# Fitting a helical minibinder to a MIP18 family-like domain

The starting design is a 63-residue minibinder with three helices, and its target is a MIP18 family-like domain-containing protein.

Target sequence: MSVLDWFNKDPTKESESLSQESTVEAVQDELEELVVAALKTVYDPEIPVNIYDLGLIYGLEIDYSIGHVNVAMTLTAPGCPVAQTFPGEVEKRIMEAPGVNSAKVELVWEPPWTRDRMSESAMLTLGML

Starting binder: SNEEKLKKLLELVGETYRILTEEMGMSAKEAIRAILRAVAESPEDRKFYNAVKRAILEKAANQ

The predicted pose of the binder on its target:
């Protein structure tokens, strides 16, 4: 029994046609949202804000054909003791998202992070607004 | 079995898609995203996420 049959179950009703382009967009948009949600579960070790809302994610690219996620991120200060292990922690959390097969997190230091990169919700959490 | 659970899940996905689009007025895109999010957030069903995704994409490719 093919999964294709369940979209056309009621022939007396006009069923919504699935265009390939809009379906691919929906699937891709949902994967990106799941990856962002995963990043929002990872917290900075010193500032009580997740790394996405803190503005630490400088680049997020997803190869949808293979489910590979590339992240470029920074830390709030150079010389942070967790710099050696933090990329691996982020990679593990991204790979917990459904649909992700692999992830690579690269630390970058330019431009240096500043507090102006925080989201409005992060500023509210810290009492800065 | 996992085969039986997946079959029931795909049947539920199809009926859910019909309800969301035909009865609740969601676009196809909105309904697909809602279904995929629900599968991802279910501890019981999230292991089937890639199978549900593949089924949806295969449906669209055959139109």
């Amino acid at each position: 029994m093919s999964v294709l049959d369940w979209f056309n179950k009621d022939p007396t009703k006009e069923s919504e046609s699935l265009s390939q382009e809009s379906t691919v967009e929906a699937v891709q948009d949902e994967l990106e949202e799941l990856v962002v949600a995963a990043l929002k579960t990872v917290y900075d070790p010193e500032i009580p804000v997740n790394i996405y809302d803190l503005g630490l994610i400088y680049g997020l690219e997803i190869d949808y054909s293979i489910g590979h996620v590339n992240v470029a991120m920074t830390l709030t200060a150079p010389g942070c003791p967790v710099a050696q292990t933090f990329p691996g922690e982020v990679e593990k959390r991204i790979m917990e998202a459904p649909g992700v097969n692999s992830a690579k997190v690269e630390l970058v230091w330019e431009p240096p992070w500043t507090r102006d990169r925080m989201s409005e919700s992060a500023m509210l959490t810290l009492g800065m607004l | 079995s996992n085969e039986e659970k997946l079959k029931k899940l795909l049947e539920l996905v199809g009926e859910t898609y019909r309800i969301l689009t035909e009865e609740m007025g969601m676009s196809a895109k909105e309904a697909i995203r809602a279904i995929l999010r629900a599968v991802a957030e279910s501890p019981e069903d999230r292991k089937f996420y890639n199978a549900v995704k593949r089924a949806i994409l295969e449906k669209a490719a055959n139109q």

Binder helices 2 and 3 lie against the target helix that carries Thr23, Ala26, Val27 and Leu34, and reach the target loop at Pro98 and Gly99. Basic side chains on helix 2 pair with the target's Glu25, Glu30 and Glu33, while helix 1 and the end of helix 3 meet the target's N-terminal stretch. Every structure and effect described here comes from computational prediction, not measurement.

## Round 1

The binder mutations are alanine 28 to valine and glutamate 58 to lysine. Ala28, on helix 2, touches target Glu16 and makes a backbone hydrogen bond to it, while Glu58, on helix 3, grazes target Val3 and Leu4.

Note that the pair is expected to leave the complex about as strong as before. Val28 rests on target Ser22 instead, Lys58 finds no lasting partner, and binder Glu22 comes near the similarly charged target Glu16. Any gains and losses seem to cancel, and the starting design is kept.

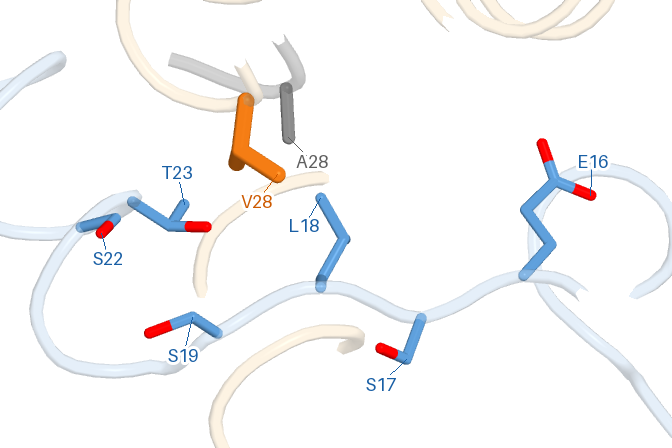
Alanine 28 to valine, with the old side chain gray, the new one orange and target residues, including Glu16 and Ser22, blue. Dashes in these pictures mark polar contacts in a single prediction; the description keeps to bonds found in a majority of the models.

## Round 2

This round changes leucine 10 to valine on helix 1 and leucine 36 to valine on helix 2. Leu10 touches target Val3, and Leu36 lies against target Val27 and Glu30.

If the binder undergoes both mutations, its complex is predicted to form less readily. The variant cannot be placed reliably on the target. Valine may be too short to reach leucine's partners, though either site could be responsible.

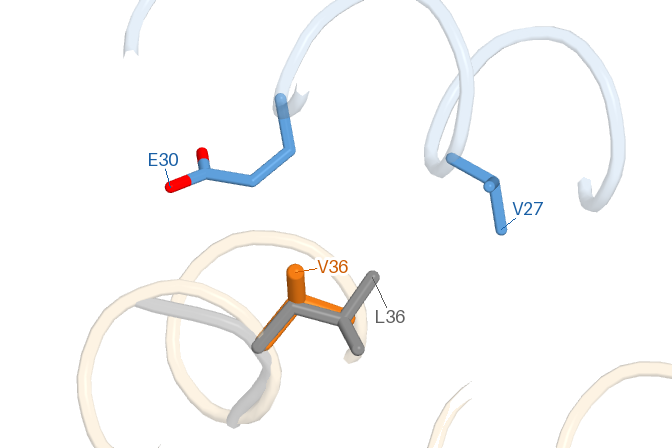
Leucine 36 to valine, overlaid on the earlier pose beside target Val27 and Glu30.

## Round 3

The mutation is alanine 40 to glycine, on helix 2, where the alanine methyl sits against target Leu34 and Pro98.

In this variant, the binder's predicted hold is much weaker, and no dependable arrangement emerges. Glycine removes the methyl and loosens the backbone, so it probably costs both a snug nonpolar contact and some helix stability.

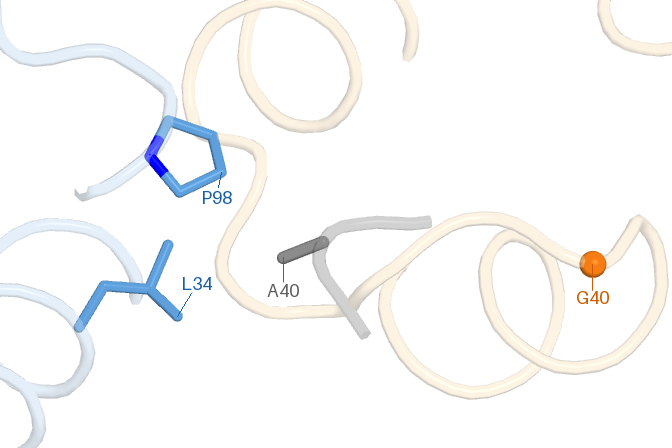
Alanine 40 to glycine, overlaid on the earlier pose beside target Leu34 and Pro98.

## Round 4

Glycine 14 to lysine comes with alanine 60 to tyrosine. Gly14, on helix 1, only brushes target Trp6, while Ala60, on helix 3, contacts target Leu18 and Thr23.

These mutations are expected to weaken the complex, so the starting design stays. The variant's placement is uncertain. Both put a large side chain where a tiny one stood, and crowding at either site is plausible.

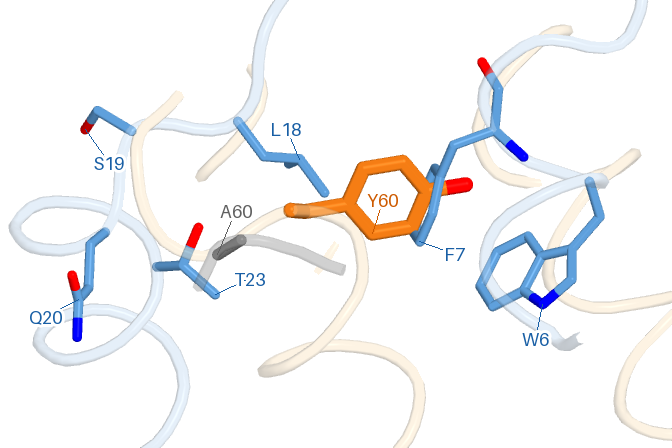
Alanine 60 to tyrosine, overlaid on the earlier pose near target Leu18, Gln20 and Thr23.

## Round 5

Next is lysine 53 to valine, on helix 3, where the lysine leans on target Val27.

With this mutation, the complex is predicted to form much more readily, and the variant becomes the best design so far. Val53 touches the same target valine. Elsewhere, binder Glu11 replaces Ala55 against target Val3, and binder Leu57 leaves target Val24. The likely gain is a better chemical match, since valine covers a nonpolar spot without bringing a charge to it.

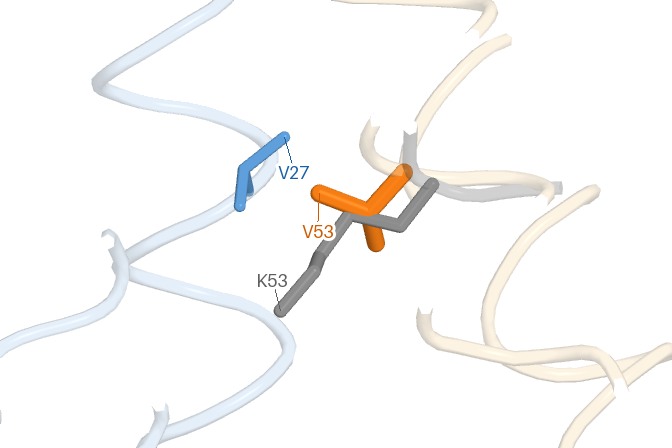
Lysine 53 to valine beside target Val27.

## Round 6

The Val53 design receives isoleucine 32 to threonine and asparagine 50 to leucine. Ile32, on helix 2, contacts target Leu18, Thr23 and Ala26. Asn50, on helix 3, hardly reaches target Gly99 and Asn101.

In this variant, the binder's computed hold is much stronger, and both mutations join Val53 in the best design so far. Thr32 keeps only target Ala26, while Leu50 settles against target Gly67 and Gly99. The binder shifts: its Leu57 gains target Thr23 and Val24, its Ala61 makes a backbone hydrogen bond to target Gln20, and helix 1 loses contacts with target Val3, Trp6 and Leu18. Leucine may suit the backbone surface that glycines leave exposed, but neither mutation can be credited alone.

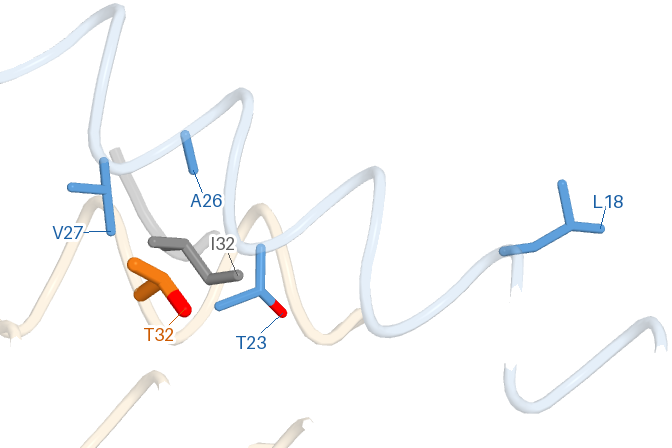
Isoleucine 32 to threonine among target Leu18, Thr23, Ala26 and Val27.

## Round 7

The mutations are arginine 33 to tyrosine and leucine 50 to glutamine. Arg33, on helix 2, forms salt bridges with target Glu30 and Glu33, and Leu50 covers target Gly67 and Gly99.

Note that this pair is expected to weaken the complex greatly. Tyr33 touches target Glu30 and hydrogen bonds to Glu33, while Gln50 bonds to the target backbone at Tyr64 and Gly99. The binder moves, and its Arg46 leaves target Pro98. The new hydrogen bonds, which compete with water, probably fail to repay the lost charge pairing and nonpolar contact.

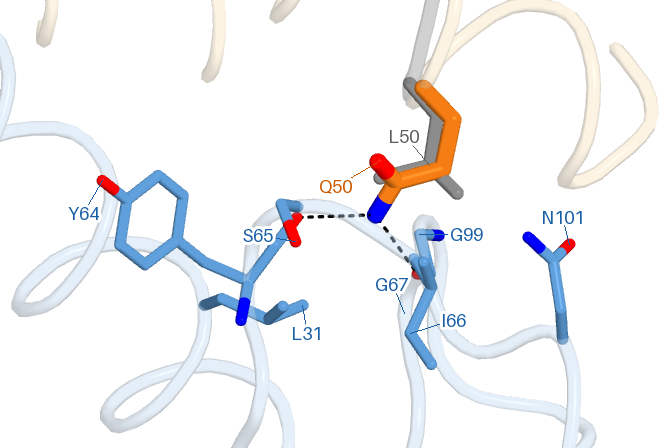
Leucine 50 to glutamine near target Tyr64, Gly67 and Gly99.

## Round 8

This round tests lysine 29 to leucine on helix 2. Lys29 lies along target Ser22 and Ala26 and forms a salt bridge with target Glu25.

If the binder takes this mutation, its complex is predicted to form less readily. Leu29 only skims those residues. In the shifted pose, binder Arg54 bonds to the backbone of target Ser65, but Ala61 loses its bond to target Gln20. Lysine's reach and charge both seem useful beside this acidic helix.

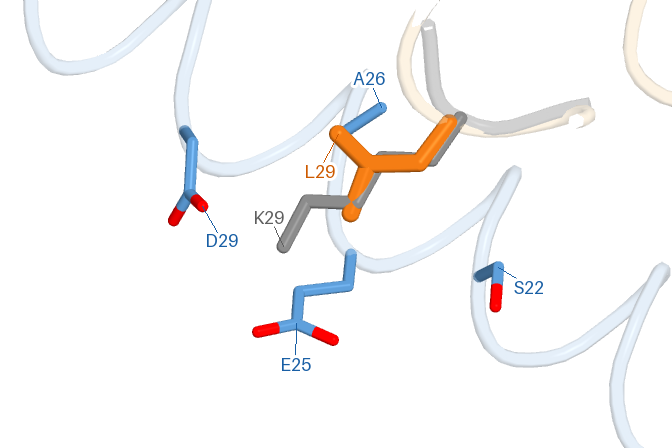
Lysine 29 to leucine near target Ser22, Glu25 and Ala26.

## Round 9

Two mutations fall on helix 3, leucine 50 to alanine and leucine 57 to tyrosine. Leu50 meets the two target glycines, and Leu57 nestles among target Thr23, Val24, Val27 and Tyr64.

In this variant, the modelled hold is much weaker, with no trustworthy placement. Alanine may leave the glycines uncovered, tyrosine may overfill its site, or both.

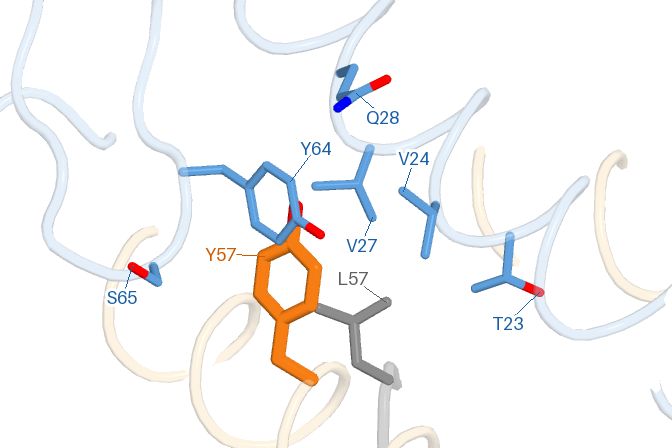
Leucine 57 to tyrosine, overlaid on the earlier pose among target Thr23, Val24, Val27 and Tyr64.

## Round 10

Arginine 33 to leucine is paired with leucine 50 to phenylalanine. Arg33 bridges to target Glu30 and Glu33, while Leu50 rests on target Gly67 and Gly99.

The pair is expected to weaken the complex sharply. The geometry is too uncertain to assign new contacts. Leucine cannot form salt bridges, and a rigid ring may fit the target loops poorly, but the two effects cannot be separated.

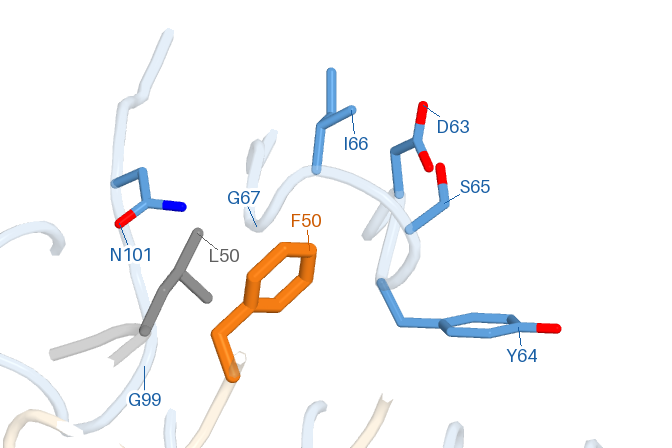
Leucine 50 to phenylalanine near target Tyr64, Gly67 and Gly99.

## Round 11

Leucine 50 to isoleucine is made alone, changing the shape of the side chain over target Gly67 and Gly99.

With this mutation, the complex is predicted to form less readily. Ile50 keeps both glycines and adds target Ile66. The binder shifts, however, gaining the Arg54 bond to target Ser65 and losing the Ala61 bond to target Gln20. Since size and hydrophobicity hardly change, isoleucine's branching near the backbone probably seats helix 3 less well.

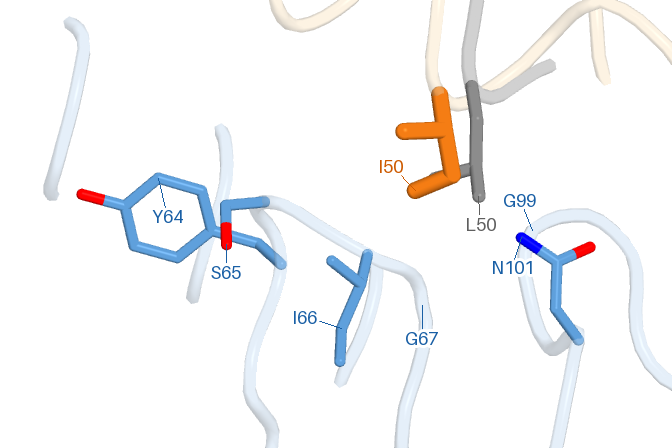
Leucine 50 to isoleucine near target Ile66, Gly67 and Gly99.

## Round 12

Helix 2 receives lysine 29 to arginine and threonine 32 to valine. Lys29 pairs with target Glu25 and touches target Ser22, and both binder residues contact target Ala26.

In this variant, the binder's predicted hold is much weaker. Arg29 bridges to target Glu25 and Asp29 but gives up lysine's packing, while Val32 stays on target Ala26. The pose changes, and Ala61 loses its bond to target Gln20. These contacts do not readily explain so large a loss.

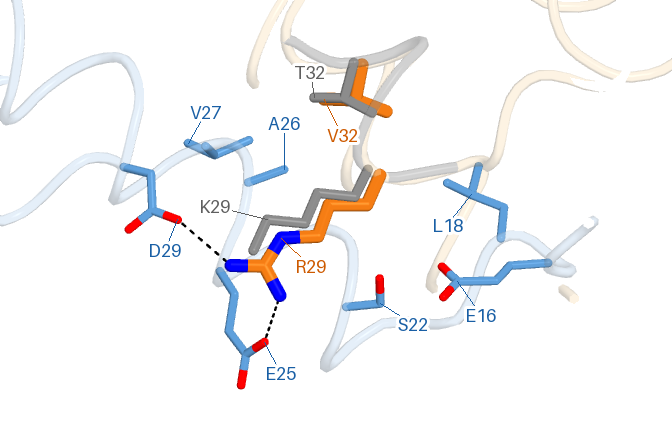
Lysine 29 to arginine and threonine 32 to valine near target Glu25, Ala26 and Asp29, with the old binder overlaid on the new pose.

## Round 13

The mutations are leucine 50 to lysine and leucine 57 to valine. The first leucine covers the target glycines, and the second meets target Thr23, Val24, Val27 and Tyr64.

Note that together they are expected to weaken the complex greatly. Lys50 keeps target Gly99 and hydrogen bonds to target Asn101, while Val57 scarcely reaches target Val27 and Tyr64. The binder moves, and its Ala40 leaves target Pro98. Thinner nonpolar contact along helix 3 is the likely cost.

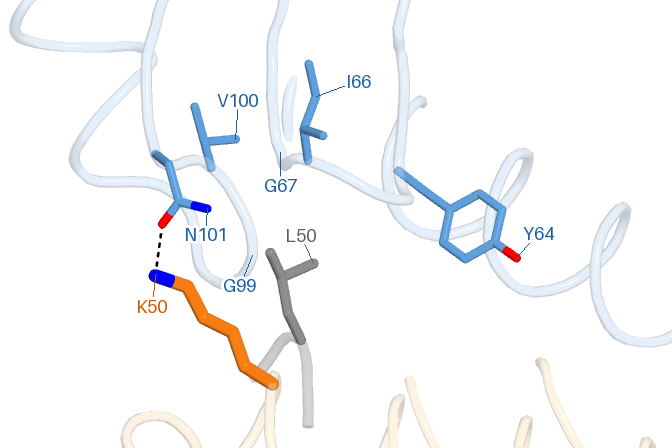
Leucine 50 to lysine near target Gly67, Gly99 and Asn101.

## Round 14

Here the mutation is alanine 60 to leucine, near the end of helix 3, where the alanine touches target Thr23.

If the binder undergoes this change, its complex is predicted to form far less readily. Leu60 contacts target Thr23 and Gln20 and makes a backbone hydrogen bond to the latter, while binder Ala61 loses its own. The pose shifts, suggesting that extra bulk displaces the helix, which would also fit the tyrosine in round 4.

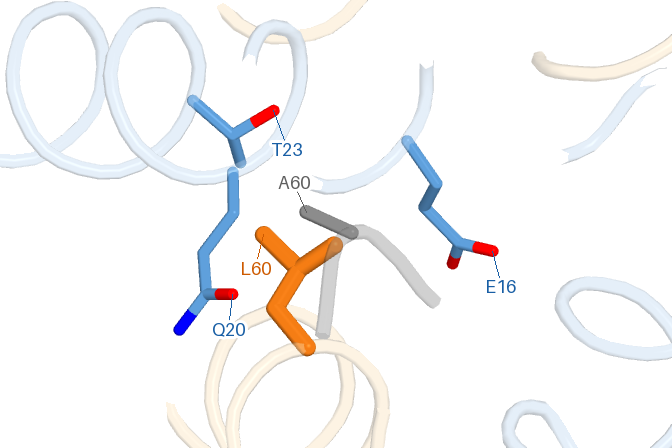
Alanine 60 to leucine near target Gln20 and Thr23, with the old binder overlaid on the new pose.

## Round 15

The binder's C-terminal end receives alanine 61 to leucine and glutamine 63 to asparagine. Ala61 makes the backbone bond to target Gln20, and Gln63 lightly brushes target Glu16 and Ser19.

In this variant, the computed hold is weaker. The binder shifts, Leu61 touches target Gln20 without the hydrogen bond, and Asn63 has no stable partner. Losing that bond may outweigh the added packing.

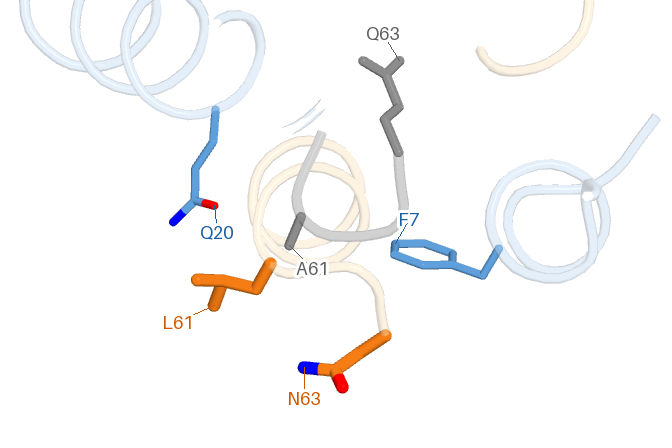
Alanine 61 to leucine and glutamine 63 to asparagine with target Phe7 and Gln20, the old binder overlaid on the new pose.

## Round 16

The same sites now take alanine 61 to tyrosine and glutamine 63 to tyrosine. Again, Ala61 starts bonded to target Gln20, and Gln63 is just within reach of target Glu16 and Ser19.

This pair is expected to weaken the complex. Tyr61 makes no persistent contact, and Tyr63 only grazes target Phe7. As the pose shifts, binder Lys29 and Arg33 add packing against target Glu25 and Ala26 respectively, apparently too little to replace the lost hydrogen bond.

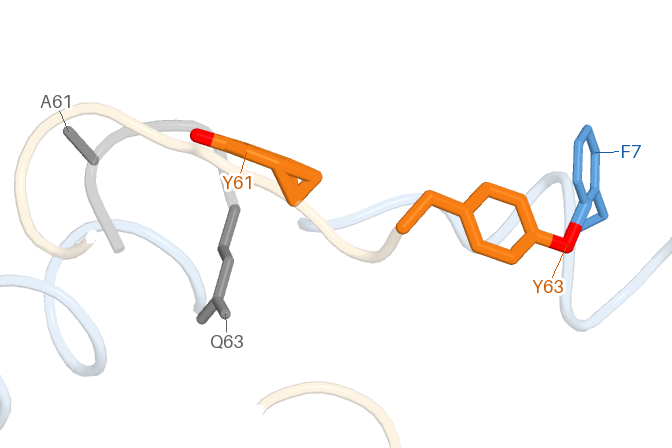
Alanine 61 to tyrosine and glutamine 63 to tyrosine with target Phe7, the old binder overlaid on the new pose.

## What this target wants from a binder

The best design overall comes from round 6 and carries lysine 53 to valine, isoleucine 32 to threonine and asparagine 50 to leucine. Its interface is confidently modelled, and its predicted binding is much stronger than that of the starting design.

Final binder: SNEEKLKKLLELVGETYRILTEEMGMSAKEATRAILRAVAESPEDRKFYLAVVRAILEKAANQ

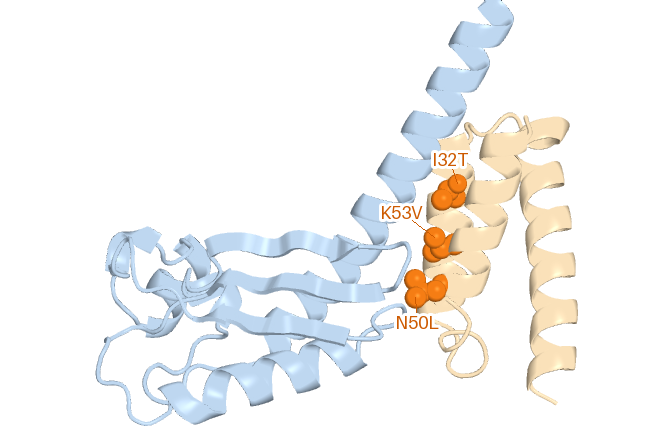
The whole final complex, with the target pale blue, the binder pale orange and side chains that differ from the start as orange spheres.

The predictions favor a nonpolar binder face around target Val27, formed by Leu36, Val53 and Leu57, with the clearest evidence for valine over lysine at 53. Binder Ala40 and Tyr49 extend this face over target Leu34 and Pro98. Against the target glycines, leucine fares best of the residues tried at binder position 50, ahead of even isoleucine.

Along the target's acidic Glu25, Glu30 and Glu33, the favored design places Lys29, Arg33 and Arg37, although only Lys29 is tested alone. Its Thr32 sits on target Ala26, with no separately established benefit. Near target Thr23 and Gln20, the predictions prefer small alanines at binder positions 60 and 61.

They argue against glycine at binder position 40, bulk at the end of helix 3 and removing the positive charges. Paired mutations also warn against shortening or enlarging the interface leucines. An extra hydrogen bond or salt bridge is no assurance of better predicted binding when it comes with a change in how the helices sit.